Nanobody design against a bacterial DUF2750 domain-containing protein

The target is a bacterial DUF2750 domain-containing protein.

Target sequence: MTQSASQAWAFYREVAAAKTLWTVEDDVGYPAPKTAEGRRAQPFWSSQSRAAKVVAEVPAYAAFSPVAIPWDRFCETWVPDLMQDGLLVGVNWSGPRATGFDMEPEELKRNVQALIEDPKLRAPSA

Starting nanobody, numbered sequentially along the chain: QVQLVESGGGVVQPGRSLRLSCAASGFTIEYHSVGWYRQAPGKQRELVASIVSPPNRINYADSVKGRFTISRDNSKNTMYLQMNSLKPEDTAVYYCAKQPKYRGIPGGIYWGQGTQVTVSS

All structures and outcomes described here are computed from a structural model, so they are plausible predictions that no measurement has confirmed.

The first variant changes tyrosine 102 to valine in the binder's CDR3. In the starting design, Tyr102 lies against the target's Tyr30, Ala32, Gln42, Asp85 and Leu87 and forms a hydrogen bond with Gln42. The variant is predicted to bind worse than the start, which remains the current lead. It cannot be placed reliably on the target, so its contacts are unknown. Valine is probably too short to span this patch, and its side chain cannot form hydrogen bonds.

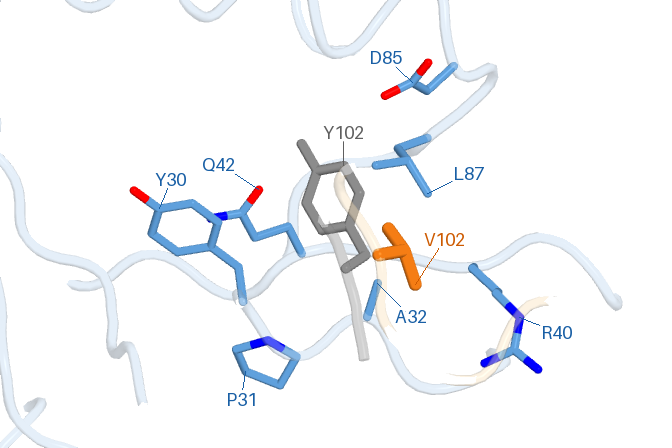
Tyrosine 102 (gray) to valine (orange), with target residues in blue, including Tyr30, Ala32, Gln42, Asp85 and Leu87. The close-ups each come from a single predicted structure, whose polar contacts are dashed; some don't hold up in repeat predictions, and the text doesn't count them.

In CDR1, the next change is tyrosine 31 to glutamate. The binder's Tyr31 rests on Thr77 and Trp78 in a helical part of the target and hydrogen-bonds to its Arg73. This variant ranks lower and is dropped. No dependable bound structure emerges, but glutamate likely covers the tryptophan poorly and brings a negative charge near the target's Asp81.

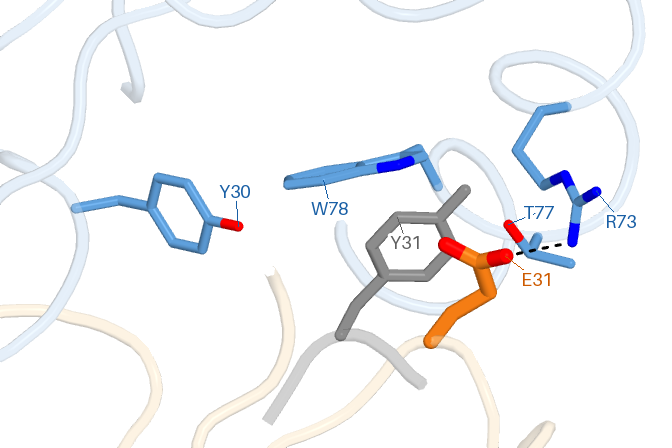
Tyrosine 31 to glutamate, beside the target's Tyr30, Arg73, Thr77 and Trp78.

Changing glycine 26 to serine, also in CDR1, adds a side chain to a residue whose backbone hydrogen-bonds to the target's Gln84. The change is predicted to be tolerated, with about the same rank, and is not carried forward. Serine makes the same backbone bond and appears to add nothing of its own.

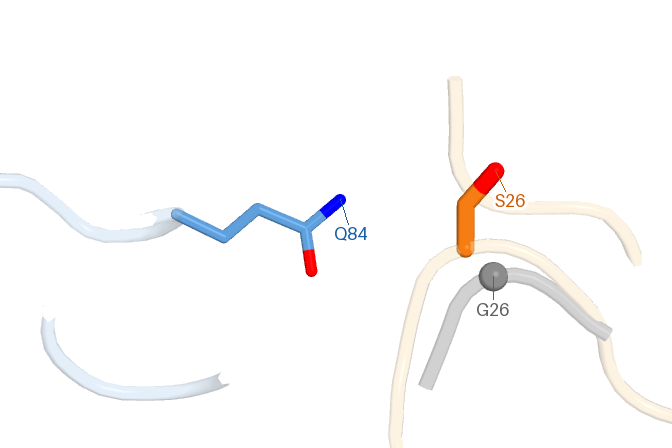
Glycine 26 to serine, with the target's Gln84.

Another variant changes tyrosine 102 to arginine, replacing the ring that bonds to the target's Gln42 and touches its Tyr30, Ala32, Asp85 and Leu87. It ranks about level with the current lead, which stays in place. Arginine preserves the Gln42 bond and much of the packing, and adds salt bridges to the target's Asp81 and Asp85. The binder also shifts: its Tyr31 and Pro54 gain contacts, while Gly26 and Thr28 lose contacts with the target's helical face. These gains and losses may cancel.

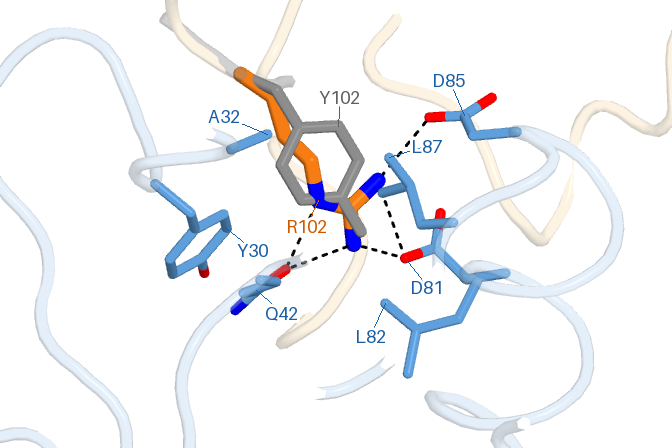
Tyrosine 102 to arginine, among the target's Tyr30, Gln42, Asp81, Asp85 and Leu87.

Changing tyrosine 102 to leucine puts an aliphatic side chain where the ring meets the target's Tyr30, Gln42 and Leu87. This is predicted to destabilize the complex and is not kept. The binding geometry is uncertain. Taken with valine and arginine, the result suggests that hydrophobicity is not enough here, and that the position needs a long side chain with a polar end.

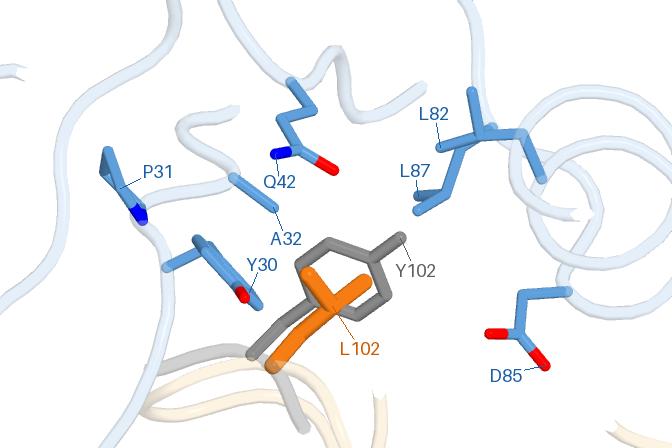
Tyrosine 102 to leucine, with the target's Tyr30, Ala32, Gln42 and Leu87.

In CDR2, proline 55 to leucine alters a residue that sits against the target's Glu25. Predicted binding is essentially unchanged, and the current lead keeps proline. Leucine touches the target's Asp27 instead, while the binder's Val52 loses its contact with Asp27 and Gly26 loses its bond to Gln84. A nonpolar side chain probably has little to gain on this acidic stretch.

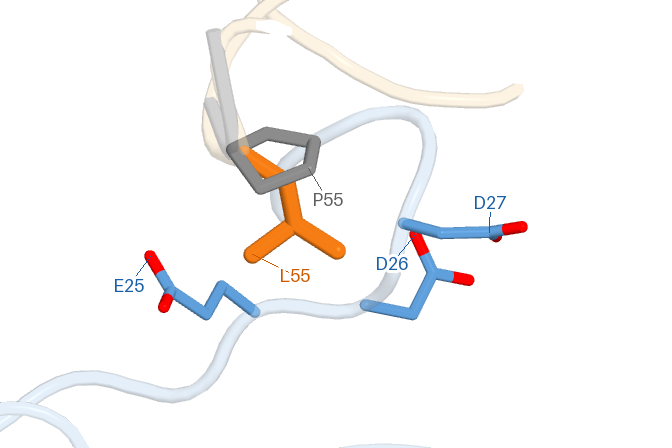
Proline 55 to leucine near the target's Glu25, Asp26 and Asp27, with the old binder laid onto the new pose.

The next change is lysine 101 to leucine in CDR3. Lys101 forms a salt bridge with the target's Asp81, leans on its Tyr30 and shares a backbone-to-backbone hydrogen bond with that tyrosine. The variant ranks worse and is set aside. Its placement is too uncertain to read contacts from, but the loss of a positive charge beside Asp81 is a likely cause.

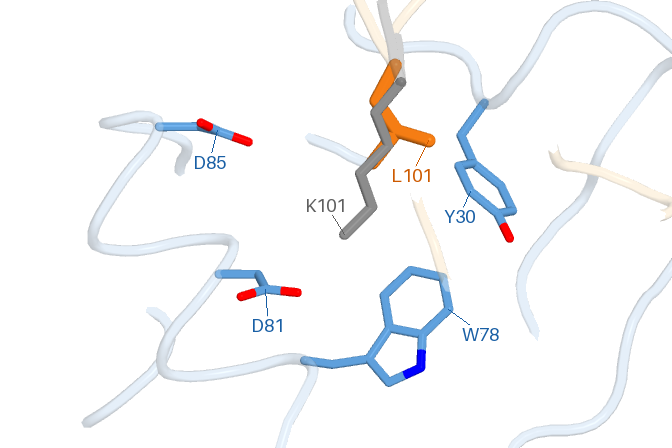
Lysine 101 to leucine, with the target's Tyr30, Trp78, Asp81 and Asp85.

Two residues along, a variant changes arginine 103 to methionine. Arg103 pairs its charge with the target's Asp26, contacts Val28 and Phe64, and bonds through its backbone to the backbone of Tyr30. The change is predicted to be damaging, so arginine stays. There is no trustworthy pose to inspect. Methionine is long and flexible but neutral, which suggests that the salt bridge matters.

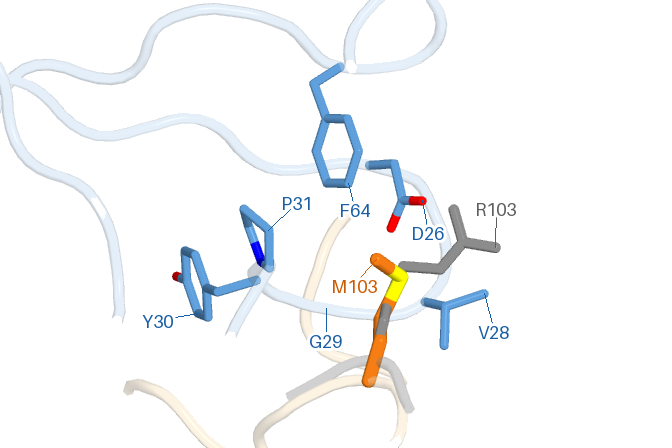
Arginine 103 to methionine, with the target's Asp26, Val28, Tyr30 and Phe64.

Serine 53 to threonine adds a methyl group to a CDR2 residue that only grazes the target's Tyr30. The variant ranks about the same and is not adopted. Threonine makes no lasting contact with the target, which may explain the neutral result. Nearby, the binder's Arg57 gains a hydrogen bond to the backbone of the target's Asp27, while Val52 loses touch with that aspartate.

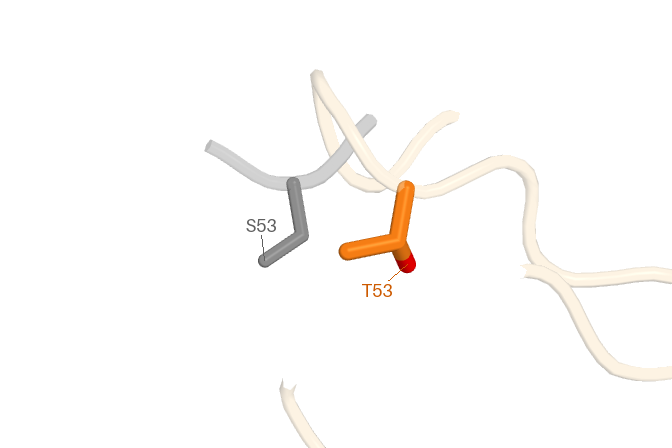
Serine 53 to threonine, with no target residue close enough to be drawn.

The following variant changes proline 55 to serine, replacing the ring that touches the target's Glu25 with a small polar residue. It is predicted to bind better and becomes the current lead. Ser55 settles against the target's Asp27 and hydrogen-bonds to its backbone through both main chain and hydroxyl. Proline has no backbone NH, and neither proline nor leucine has a hydroxyl, so serine may be better equipped to pair with this loop. Elsewhere, the binder's Val2, Thr28 and Tyr31 gain contacts with the target's helical face, while Gly26 loses its bond to Gln84, and Val52 and Arg57 no longer rest on Asp27.

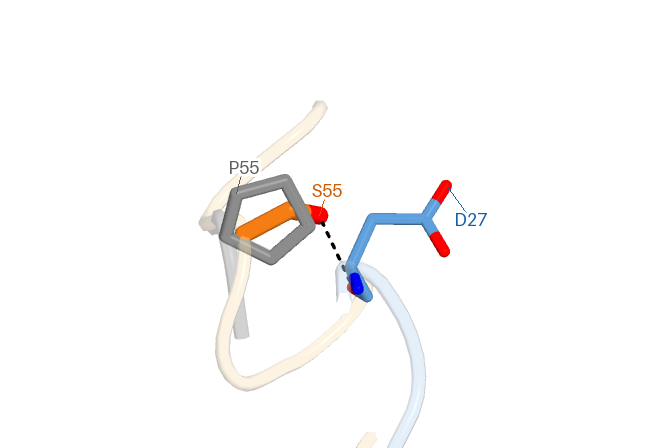
Proline 55 to serine beside the target's Asp27, with the old binder laid onto the new pose.

With Ser55 in place, the next change is lysine 101 to phenylalanine. Lysine contacts the target's Tyr30 and supplies a positive charge near Asp81. The variant ranks far lower than the current lead and is discarded. It has no reliable bound arrangement. As with leucine, a neutral hydrophobic group probably suits the nearby carboxylates poorly, and the rigid ring may also be hard to fit.

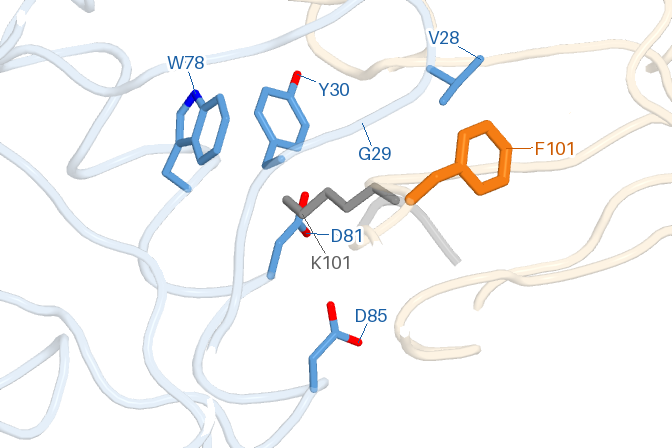
Lysine 101 to phenylalanine, with the target's Tyr30, Trp78, Asp81 and Asp85.

Back in CDR1, a variant changes tyrosine 31 to isoleucine. In the current lead, Tyr31 hydrogen-bonds to the target's Arg73, Thr77 and Trp78 and lies against the latter two. The variant is predicted to bind far better and takes over as the current lead, carrying Ile31 and Ser55. Isoleucine nestles against the target's Thr77, Trp78 and Asp81, and its backbone bonds to Tyr30. The binder shifts, so that its Glu30 bonds to Thr77 and its His32 to Asp81, while Thr28 gives up its bonds to Asp81 and Val2 leaves Gln84. A compact hydrophobic side chain may allow a closer fit than tyrosine does, without the charge that glutamate brings.

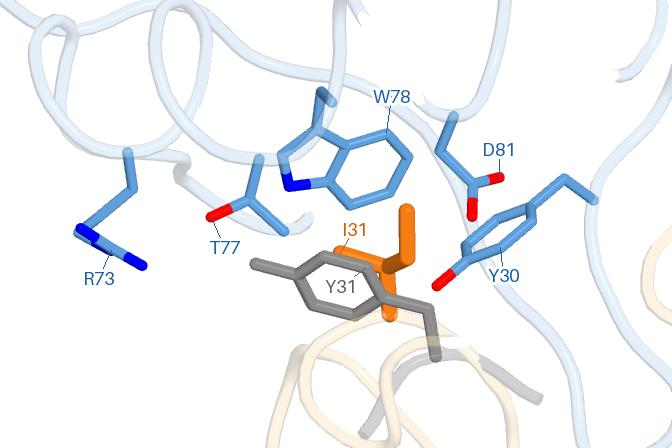
Tyrosine 31 to isoleucine, with the target's Tyr30, Arg73, Thr77, Trp78 and Asp81.

Glycine 104 to aspartate introduces a charged side chain at a CDR3 position with no persistent target contact. This is predicted to be very damaging, and glycine is retained. Aspartate only brushes the target's Ala32 and Arg40. The binder's Glu30 loses its contacts with Thr77 and Ile31 loses its bond to Tyr30, although Ser33, Pro54 and Ser55 gain contacts. These exchanges do not clearly explain so large a drop. The loop may depend on glycine's flexibility, or the acidic target may repel the added charge.

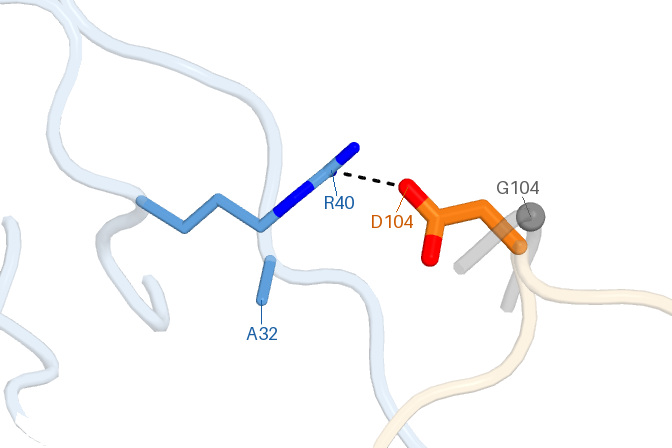
Glycine 104 to aspartate, near the target's Ala32 and Arg40.

Another variant changes lysine 101 to arginine. In the current lead, Lys101 forms salt bridges with the target's Asp81 and Asp85, alongside its packing and backbone bond with Tyr30. The change is predicted to stabilize the complex, and Arg101 joins Ile31 and Ser55 in the current lead. Arginine keeps the salt bridges and backbone bond, adds hydrogen bonds to the target's Gln42 and the backbone of Asp81, and lies against Asp85 and Leu87. The binder's Tyr102 lets go of Asp85, while Gly26, Ile31 and Pro100 gain contacts. The likely advantage is that the guanidinium group keeps the charge while reaching more hydrogen-bond partners.

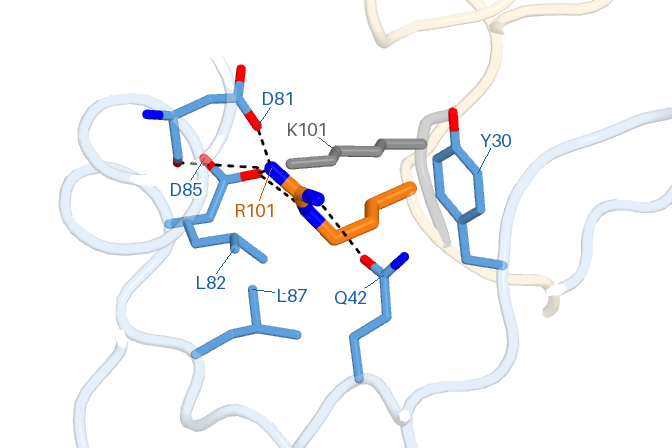
Lysine 101 to arginine, among the target's Tyr30, Gln42, Asp81, Asp85 and Leu87.

Changing arginine 101 to leucine then replaces the side chain that links the target's Gln42, Asp81 and Asp85. The variant ranks far worse, and the current lead stands. Leucine keeps the backbone bond to the target's Tyr30 and touches that residue, but the salt bridges and side-chain hydrogen bonds vanish, and contacts in CDR1 and CDR2 rearrange. This agrees with the earlier leucine and phenylalanine variants in pointing to a need for positive charge here.

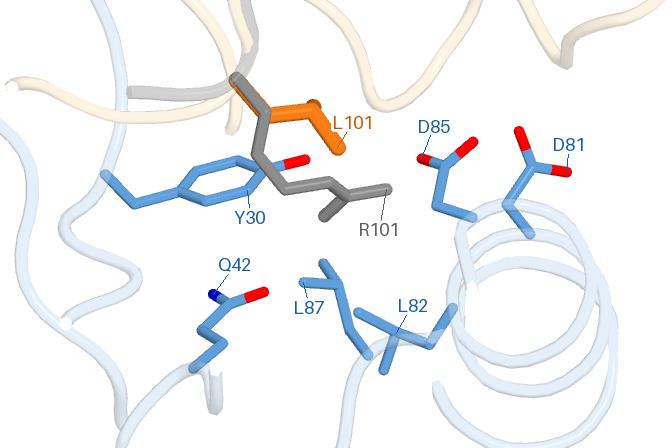
Arginine 101 to leucine, among the target's Tyr30, Gln42, Asp81, Asp85 and Leu87.

The best design overall combines proline 55 to serine, tyrosine 31 to isoleucine and lysine 101 to arginine. It ranks far higher than the start, and its interface is predicted with confidence.

Final sequence: QVQLVESGGGVVQPGRSLRLSCAASGFTIEIHSVGWYRQAPGKQRELVASIVSPSNRINYADSVKGRFTISRDNSKNTMYLQMNSLKPEDTAVYYCAKQPRYRGIPGGIYWGQGTQVTVSS

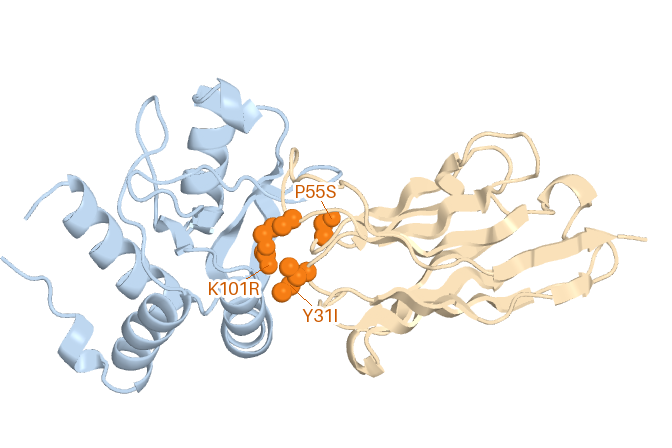
The whole final complex, with the target pale blue, the binder pale orange and the side chains that differ from the start as orange spheres.

The predictions favor a binder that meets this target's acidic residues with positive charge in CDR3. Arginine does best of the residues tried at binder position 101, where it engages the target's Asp81, Asp85 and Gln42, and Arg103 pairs with the target's Asp26. Position 102 appears to need length and a polar tip, supplied by tyrosine or, in the starting design, about equally by arginine.

In the other loops, the predictions favor a compact hydrophobic residue, isoleucine, at position 31 against the target's Thr77 and Trp78, and a small hydrogen-bonding residue, serine, at position 55. That serine first bonds to the target's Asp27 but bonds to Glu25 in the final model, where the binder's Arg57 forms salt bridges with both. The backbones of binder residues 31, 53 and 101 all hydrogen-bond to the target's Tyr30, which ties the three loops together.

The changes to avoid, by these predictions, are neutral hydrophobic residues at binder positions 101 and 103, valine or leucine at 102, glutamate at 31, and aspartate in place of Gly104.